# Mutations in a minibinder against a DUF1330 domain-containing protein

The target is a DUF1330 domain-containing protein from unclassified Paracoccaceae.

Target sequence: MPILVLKGKINKPYDLWADEFDANDEMRSLKYGIKSRYRGHKVNDPTEVRVVMYAPSLEEFEYHLHTNSDLRALKNAASDDLIYCIAHAA

Starting binder sequence: DEVFTYDSIEEAMEALLERLERLAEEGRPLRFSIRMANGKEWAFVFEFSGEGPEEDAEALRALLESLEAN

The two are predicted to dock like this:
């Protein structure tokens, strides 16, 4: 499974964003196979965030991110339009 | 919360992986901060899945590399 790193600035206080992100963790796993590993923010600017996750495919992840409204927290965290993908050996 | 300061990604990997694995065995999420050599500081929550340690190491490296890239 590829490892994805999302980089962006969120549009709400970090604690509220994090609550939404965590609340949807099981749904993302069951529905899309997305497995979250890390979430965090820059100490001096809590709107600047990073998220690290496993996903079945970068291409499918990007499609779902742009198509499905139930990935709102992820779309907010990827607002810089930068998705780092590190290929993972099976 | 603990703060980890490092000069290289390899040094940070060594310091964090053992700790993350112990906390994963206890089923406890880890809250930690990382201070970069360039002075930037980040606060993270690591969520434990109990999956393989090789995957956990790759995810941590990807995170640390993303912080250096800005």
């Amino acid at each position: 499974m590829p490892i994805l790193v999302l980089k962006g600035k969120i549009n709400k206080p970090y604690d509220l964003w994090a609550d939404e992100f965590d609340a949807n963790d099981e749904m993302r796993s069951l529905k899309y196979g997305i497995k979250s590993r890390y979430r965090g923010h820059k100490v001096n600017d809590p709107t600047e965030v990073r998220v690290v996750m496993y996903a079945p495919s970068l291409e499918e992840f990007e499609y779902h991110l742009h198509t499905n409204s139930d990935l709102r927290a992820l779309k907010n965290a990827a607002s810089d339009d930068l998705i780092y993908c590190i290929a993972h050996a099976a | 919360d603990e703060v980890f300061t490092y000069d290289s990604i390899e040094e940070a990997m060594e310091a964090l992986l053992e700790r993350l694995e112990r906390l994963a065995e206890e089923g406890r999420p880890l809250r930690f901060s990382i201070r970069m050599a360039n002075g930037k500081e980040w606060a993270f929550v690591f969520e434990f899945s109990g999956e393989g340690p090789e995957e956990d190491a790759e995810a941590l490296r990807a995170l640390l590399e993303s912080l250096e890239a800005n």

All structures and binding outcomes described here are computational predictions, and none comes from an assay.

## S49W

The predicted verdict on S49W is neutral. Binder S49, in a loop, hydrogen-bonds to target R37, whereas the tryptophan gives up that bond and rests against target D25. The new packing may roughly offset the lost polar contact. The starting design remains the baseline.

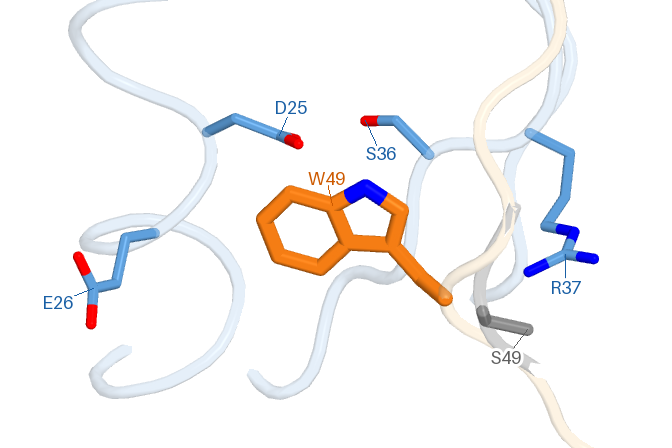
S49W is shown near target D25, E26, S36 and R37, with the old side chain gray, the new one orange and target residues blue. Here and below, any dashes link polar atoms that lie close in one sampled model; the text follows the consensus of the predictions, so the two can differ.

## E41I, A43K and L63N

The computed consequence of E41I, A43K and L63N for complex formation is a large loss. In the baseline, E41 and A43 on the binder's second strand pair through their backbones with target V43 and H41, and L63 on its second helix lies against target Y38 and V52. The variant cannot be placed reliably, so its contacts are unknown. A polar asparagine on a hydrophobic patch or a long lysine in the paired strand could be responsible. None of the mutations is kept.

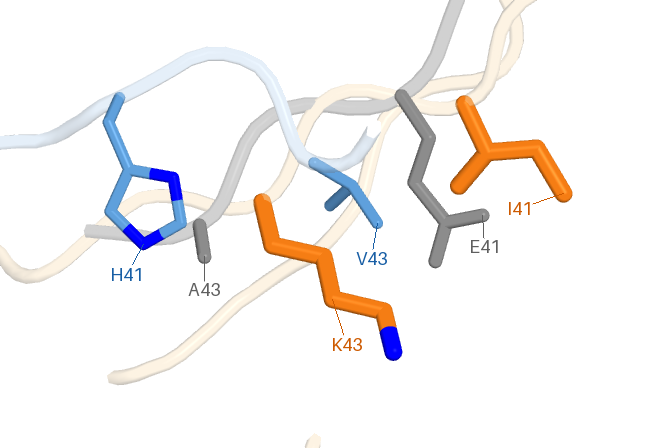
A43K and E41I are shown with target H41 and V43, with the variant overlaid on the baseline pose.

## E41W, S49Q and N70D

With E41W, S49Q and N70D, the binder is predicted to grip the target worse. The mutations put a bulky ring beside target V43, lengthen the side chain that bonds to target R37, and add charge to the binder's last residue, whose backbone bonds to target K7. No dependable binding geometry emerges, so the contacts cannot identify a cause. The baseline stands.

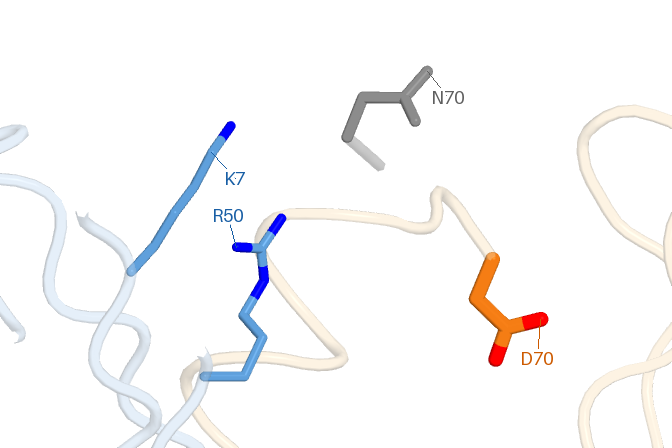
N70D is shown with target K7 and R50, with the variant overlaid on the baseline pose.

## F46N

Within the binder, F46N increases predicted affinity for the target. The phenylalanine, at the end of the second strand, lies against target R37 and Y38. Asparagine keeps the Y38 contact and hydrogen-bonds to the backbone of R37. Nearby, binder F48 gains contacts with target F21, D25 and S36, although binder S49 loses its side-chain bond to R37. A compact amide suits an exposed strand edge, and removing the ring may let the following loop settle against the target's helix. F46N enters the baseline.

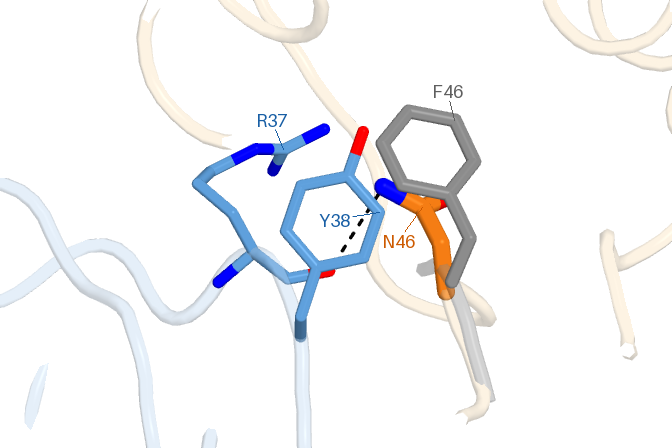
F46N is shown with target R37 and Y38.

## L20V, K40S, F48W and E55D

The variant with L20V, K40S, F48W and E55D is predicted to preserve affinity. Binder position 20, in the first helix, only grazes target Y38 with either residue, and D55 keeps the bond from its backbone to target Y54. K40S removes a positive charge near target K42. F48W reduces broad packing to light contact with target D25, S36 and R37. Relief of repulsion may balance the poorer packing, but the effects are not separated. The baseline is unchanged.

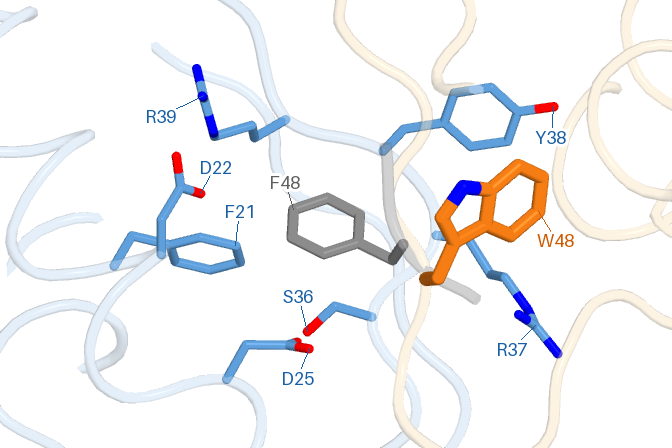
F48W is shown with target F21, D22, D25 and S36 through R39.

## E41T, E51F and G52E

Carrying E41T, E51F and G52E, the binder forms a modelled interaction stronger than that of the baseline. Threonine, which generally favors strands, retains the backbone pairing and packing with target V43. In the binder's loop, F51 only brushes target R37 and Y38, while E52 forms a salt bridge with target K35 and lies along R37, where glycine had no lasting contact.

Binder E55 also gains a salt bridge to target K35, and the hydrogen bonds to target R37 move from the backbones of binder F48 and S49 to the S49 side chain and G50 backbone. Acidic residues plausibly complement this basic patch, though no single mutation can be credited. All three are carried forward.

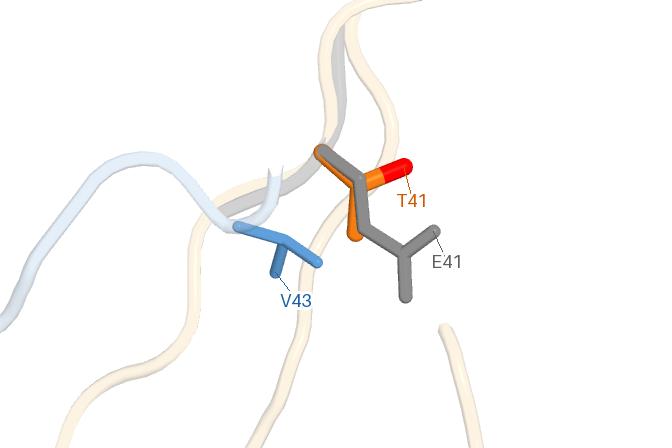
E41T is shown with target V43.

## E68A

For E68A, the computed verdict is neutral. Neither residue at this position in the binder's second helix makes persistent contact with the target. Binder E58 picks up contacts with target A87, H88 and A89, without evident benefit. The mutation is not retained.

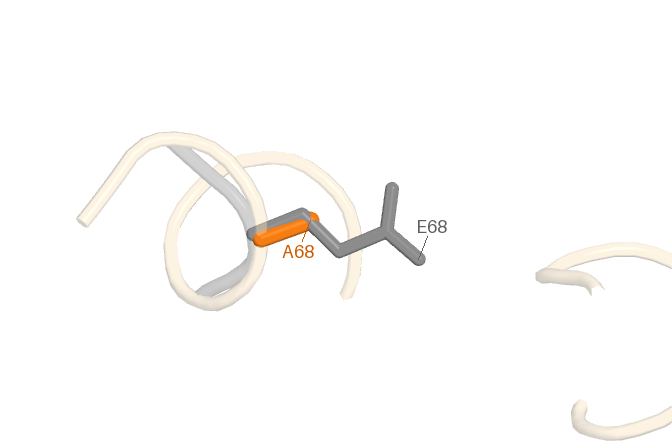
E68A is shown with no target residue near enough to be drawn.

## F44Y, E52M, D56N and A62E

Together, F44Y, E52M, D56N and A62E bring a large loss in predicted complex formation. In the baseline, binder E52 and D56 form salt bridges with target K35 and R37, respectively, and both charges are now removed. F44Y adds a hydroxyl to a ring seated on target R39, G40 and R50, and A62E places a charge near hydrophobic target I3 and V5. Any of these could be costly, but the variant has no trustworthy pose from which to judge. It is set aside.

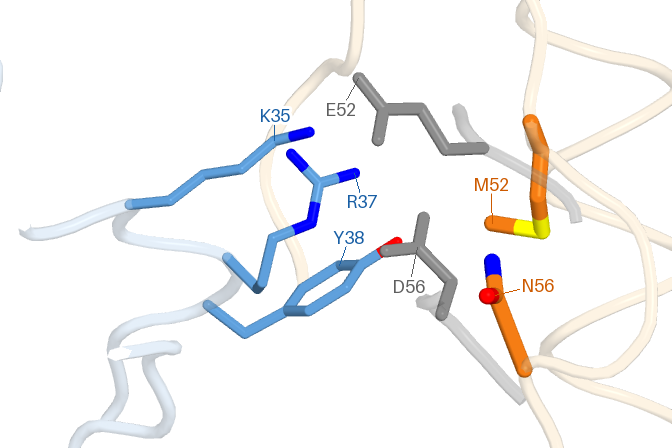
D56N and E52M are shown with target K35, R37 and Y38, with the variant overlaid on the baseline pose.

## N46F, F48I, F51S and E52D

With N46F, F48I, F51S and E52D, the binder is expected to hold the target far less well. Restoring binder F46 removes the side-chain bond to the backbone of target R37. Binder F48 spans target F21, D22, D25 and S36 through R39, whereas isoleucine scarcely reaches R37. Binder S51 and the shorter acid D52 make no stable contact, and the bonds from S49 and G50 to target R37 disappear. The loop largely disengages, which probably outweighs new contacts from the second helix. The baseline is retained.

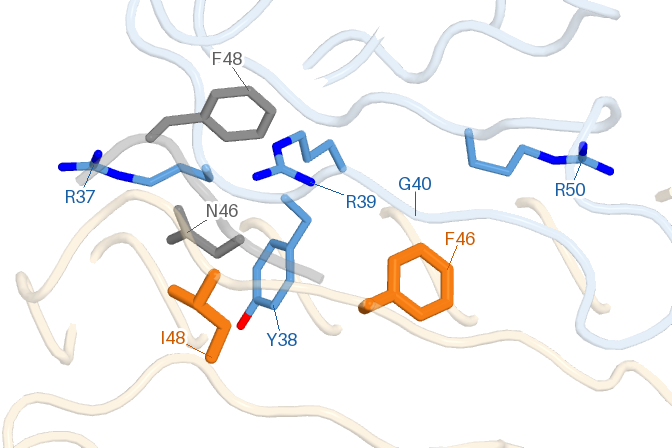
F48I and N46F are shown with target R37 through G40 and R50, with the baseline binder overlaid on the new pose.

## E65M

The E65M mutation leaves the binder's predicted affinity about the same. Neither glutamate nor methionine at this second-helix position engages the target consistently, so the added hydrophobic surface apparently goes unused. The baseline keeps E65.

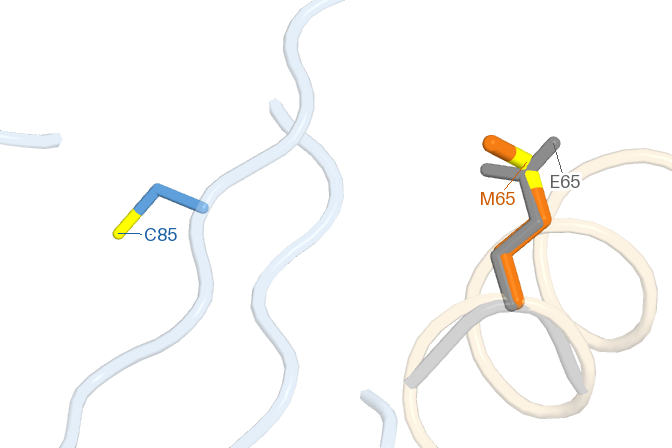
E65M is shown with target C85.

## L20E, W42L, N46L and A59L

The variant with L20E, W42L, N46L and A59L is computed to lower affinity sharply. Binder W42 covers target H41, K42, E48, V49 and R50, and leucine holds none of these contacts. Binder L46 still touches target Y38 but lacks the amide that bonds to target R37. Binder E20 gains a hydrogen bond to Y38 and L59 reaches more of the target, yet the pose shifts, and target V43 pairs with binder A43 in place of T41. Loss of the tryptophan or crowding at position 59 may displace the strand. These mutations are dropped.

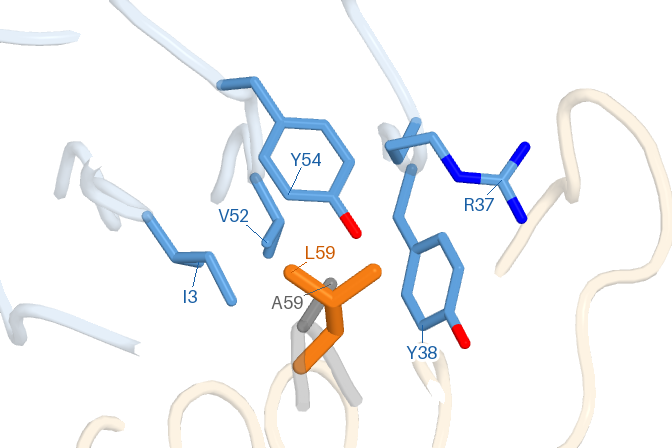
A59L is shown with target I3, R37, Y38, V52 and Y54.

## W42F, L60M and N70L

Carrying W42F, L60M and N70L, the binder has a weaker predicted interaction than the baseline. Binder F42 keeps contact with target H41, K42 and R50 but no longer reaches E48 or V49. Binder M60 meets target Y38 as leucine does, while L70 forfeits the asparagine's hydrogen bond to target E48. The smaller ring and the missing terminal bond are both plausible causes. The baseline does not change.

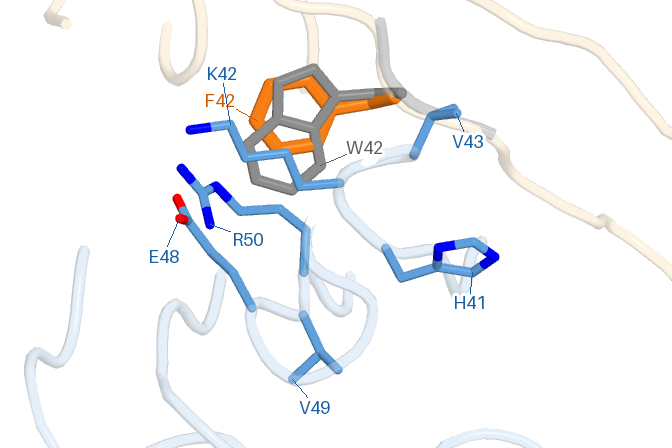
W42F is shown with target H41 through V43 and E48 through R50.

## N46Q, F48I, E55N and E58Q

The modelled verdict on N46Q, F48I, E55N and E58Q is a large loss. Binder Q46 retains an amide but does not reproduce the bond to the backbone of target R37, and I48 has no sustained target contact. Target K35 loses its salt bridges to binder positions 52 and 55. New contacts from binder Q58 to target A87 and H88, and from the loop backbone to R37, apparently fail to compensate. The variant is not adopted.

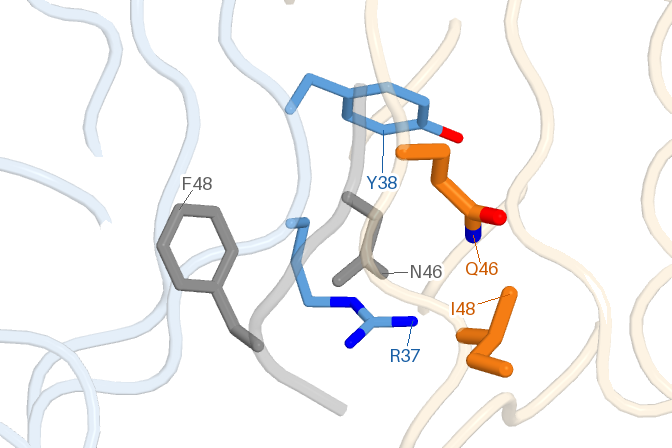
F48I and N46Q are shown with target R37 and Y38, with the baseline binder overlaid on the new pose.

## T41A, V45T, N46F and F48P

For complex formation, T41A, V45T, N46F and F48P amount to a predicted loss. Binder A41 and T45 preserve the pairing with target V43 and R39, as backbone bonds often tolerate side-chain changes. Binder F46 lacks the asparagine's hydrogen bond, P48 makes only glancing contact with target R37, and E52 loses its salt bridge to target K35. This suggests that the cost lies around positions 46 and 48, although neither is isolated. The baseline stays in place.

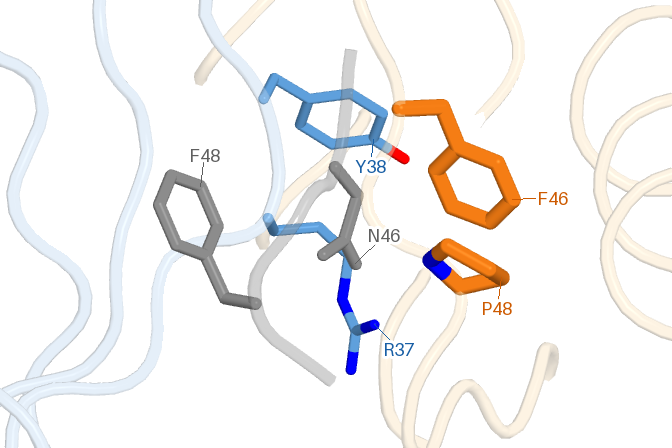
F48P and N46F are shown with target R37 and Y38, with the baseline binder overlaid on the new pose.

## E18A, M36K, K40E and S66A

With E18A, M36K, K40E and S66A, the binder is predicted to grip the target better. Binder positions 18 and 36, in the first helix and first strand, have no regular target contact before or after. Binder E40 forms a salt bridge with target K42, which lysine cannot do, and A66 sits against target V5, which serine only skims. Charge pairing and a better nonpolar match are the likeliest contributors, though neither is tested alone. The gain comes despite the loss of binder N46's hydrogen bond and E52's salt bridge, so neither appears indispensable. All four mutations join the baseline.

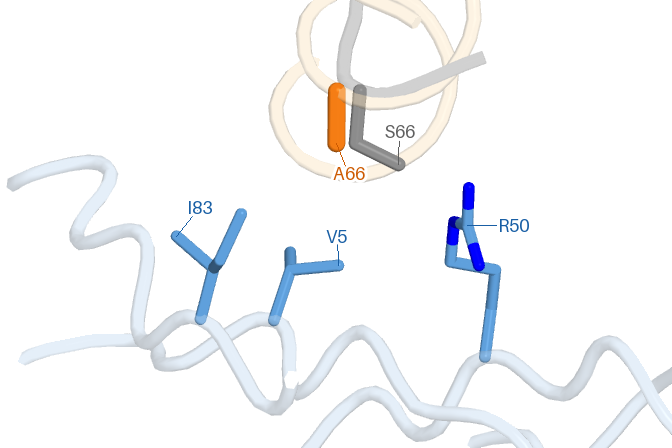
S66A is shown with target V5, R50 and I83.

## F48A, E52R, E55N and L63W

Within the binder, F48A, E52R, E55N and L63W greatly decrease computed affinity. F48A removes the ring that bridges the target's helix and strand, E52R puts a positive charge beside target R37, and E55N neutralizes an acid next to target Y54. L63W adds considerable bulk against target V52. Lost packing, repulsion and crowding are all possible, but the variant's placement is too uncertain to distinguish them. The mutations are discarded.

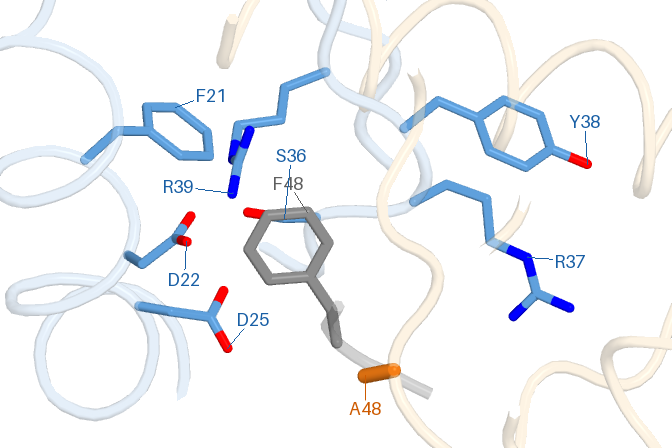
F48A is shown with target F21, D22, D25 and S36 through R39, with the variant overlaid on the baseline pose.

## The final design and what the predictions favor

The best design carries E18A, M36K, K40E, E41T, F46N, E51F, G52E and S66A, and its predicted binding is far better than that of the starting design.

Final binder sequence: DEVFTYDSIEEAMEALLARLERLAEEGRPLRFSIRKANGETWAFVNEFSGFEPEEDAEALRALLEALEAN

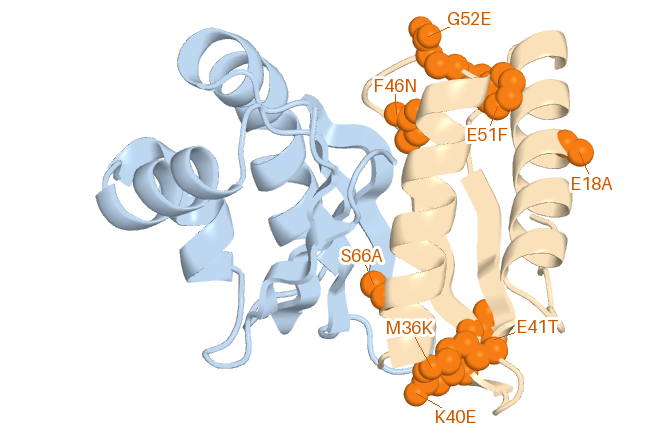
The final complex is shown with the target pale blue, the binder pale orange and side chains that differ from the start as orange spheres.

The predictions favor a binder strand whose positions 41, 43 and 45 pair through the backbone with target V43, H41 and R39, with aromatic W42 and F44 covering the adjacent surface. Asparagine is preferred to phenylalanine at binder position 46, the only gain traced to a single mutation. Binder position 48 appears to need an aromatic ring: phenylalanine packs broadly and tryptophan is tolerated in one combination, while every variant with isoleucine, proline or alanine fares worse, always alongside other mutations.

Around this core, the predictions favor acids at binder positions 40, 52, 55 and 56, near target K42, K35 and R37. They also favor small or medium nonpolar residues at binder positions 59, 60, 63 and 66, facing target Y38, V52 and V5. Mutations at the outlying binder positions 65 and 68 offer little. On the less certain evidence of combined mutations, the changes to avoid in the binder are shrinking W42, removing the ring at 48, neutralizing or reversing the acids near target R37, enlarging A59, and making L63 polar or much bulkier.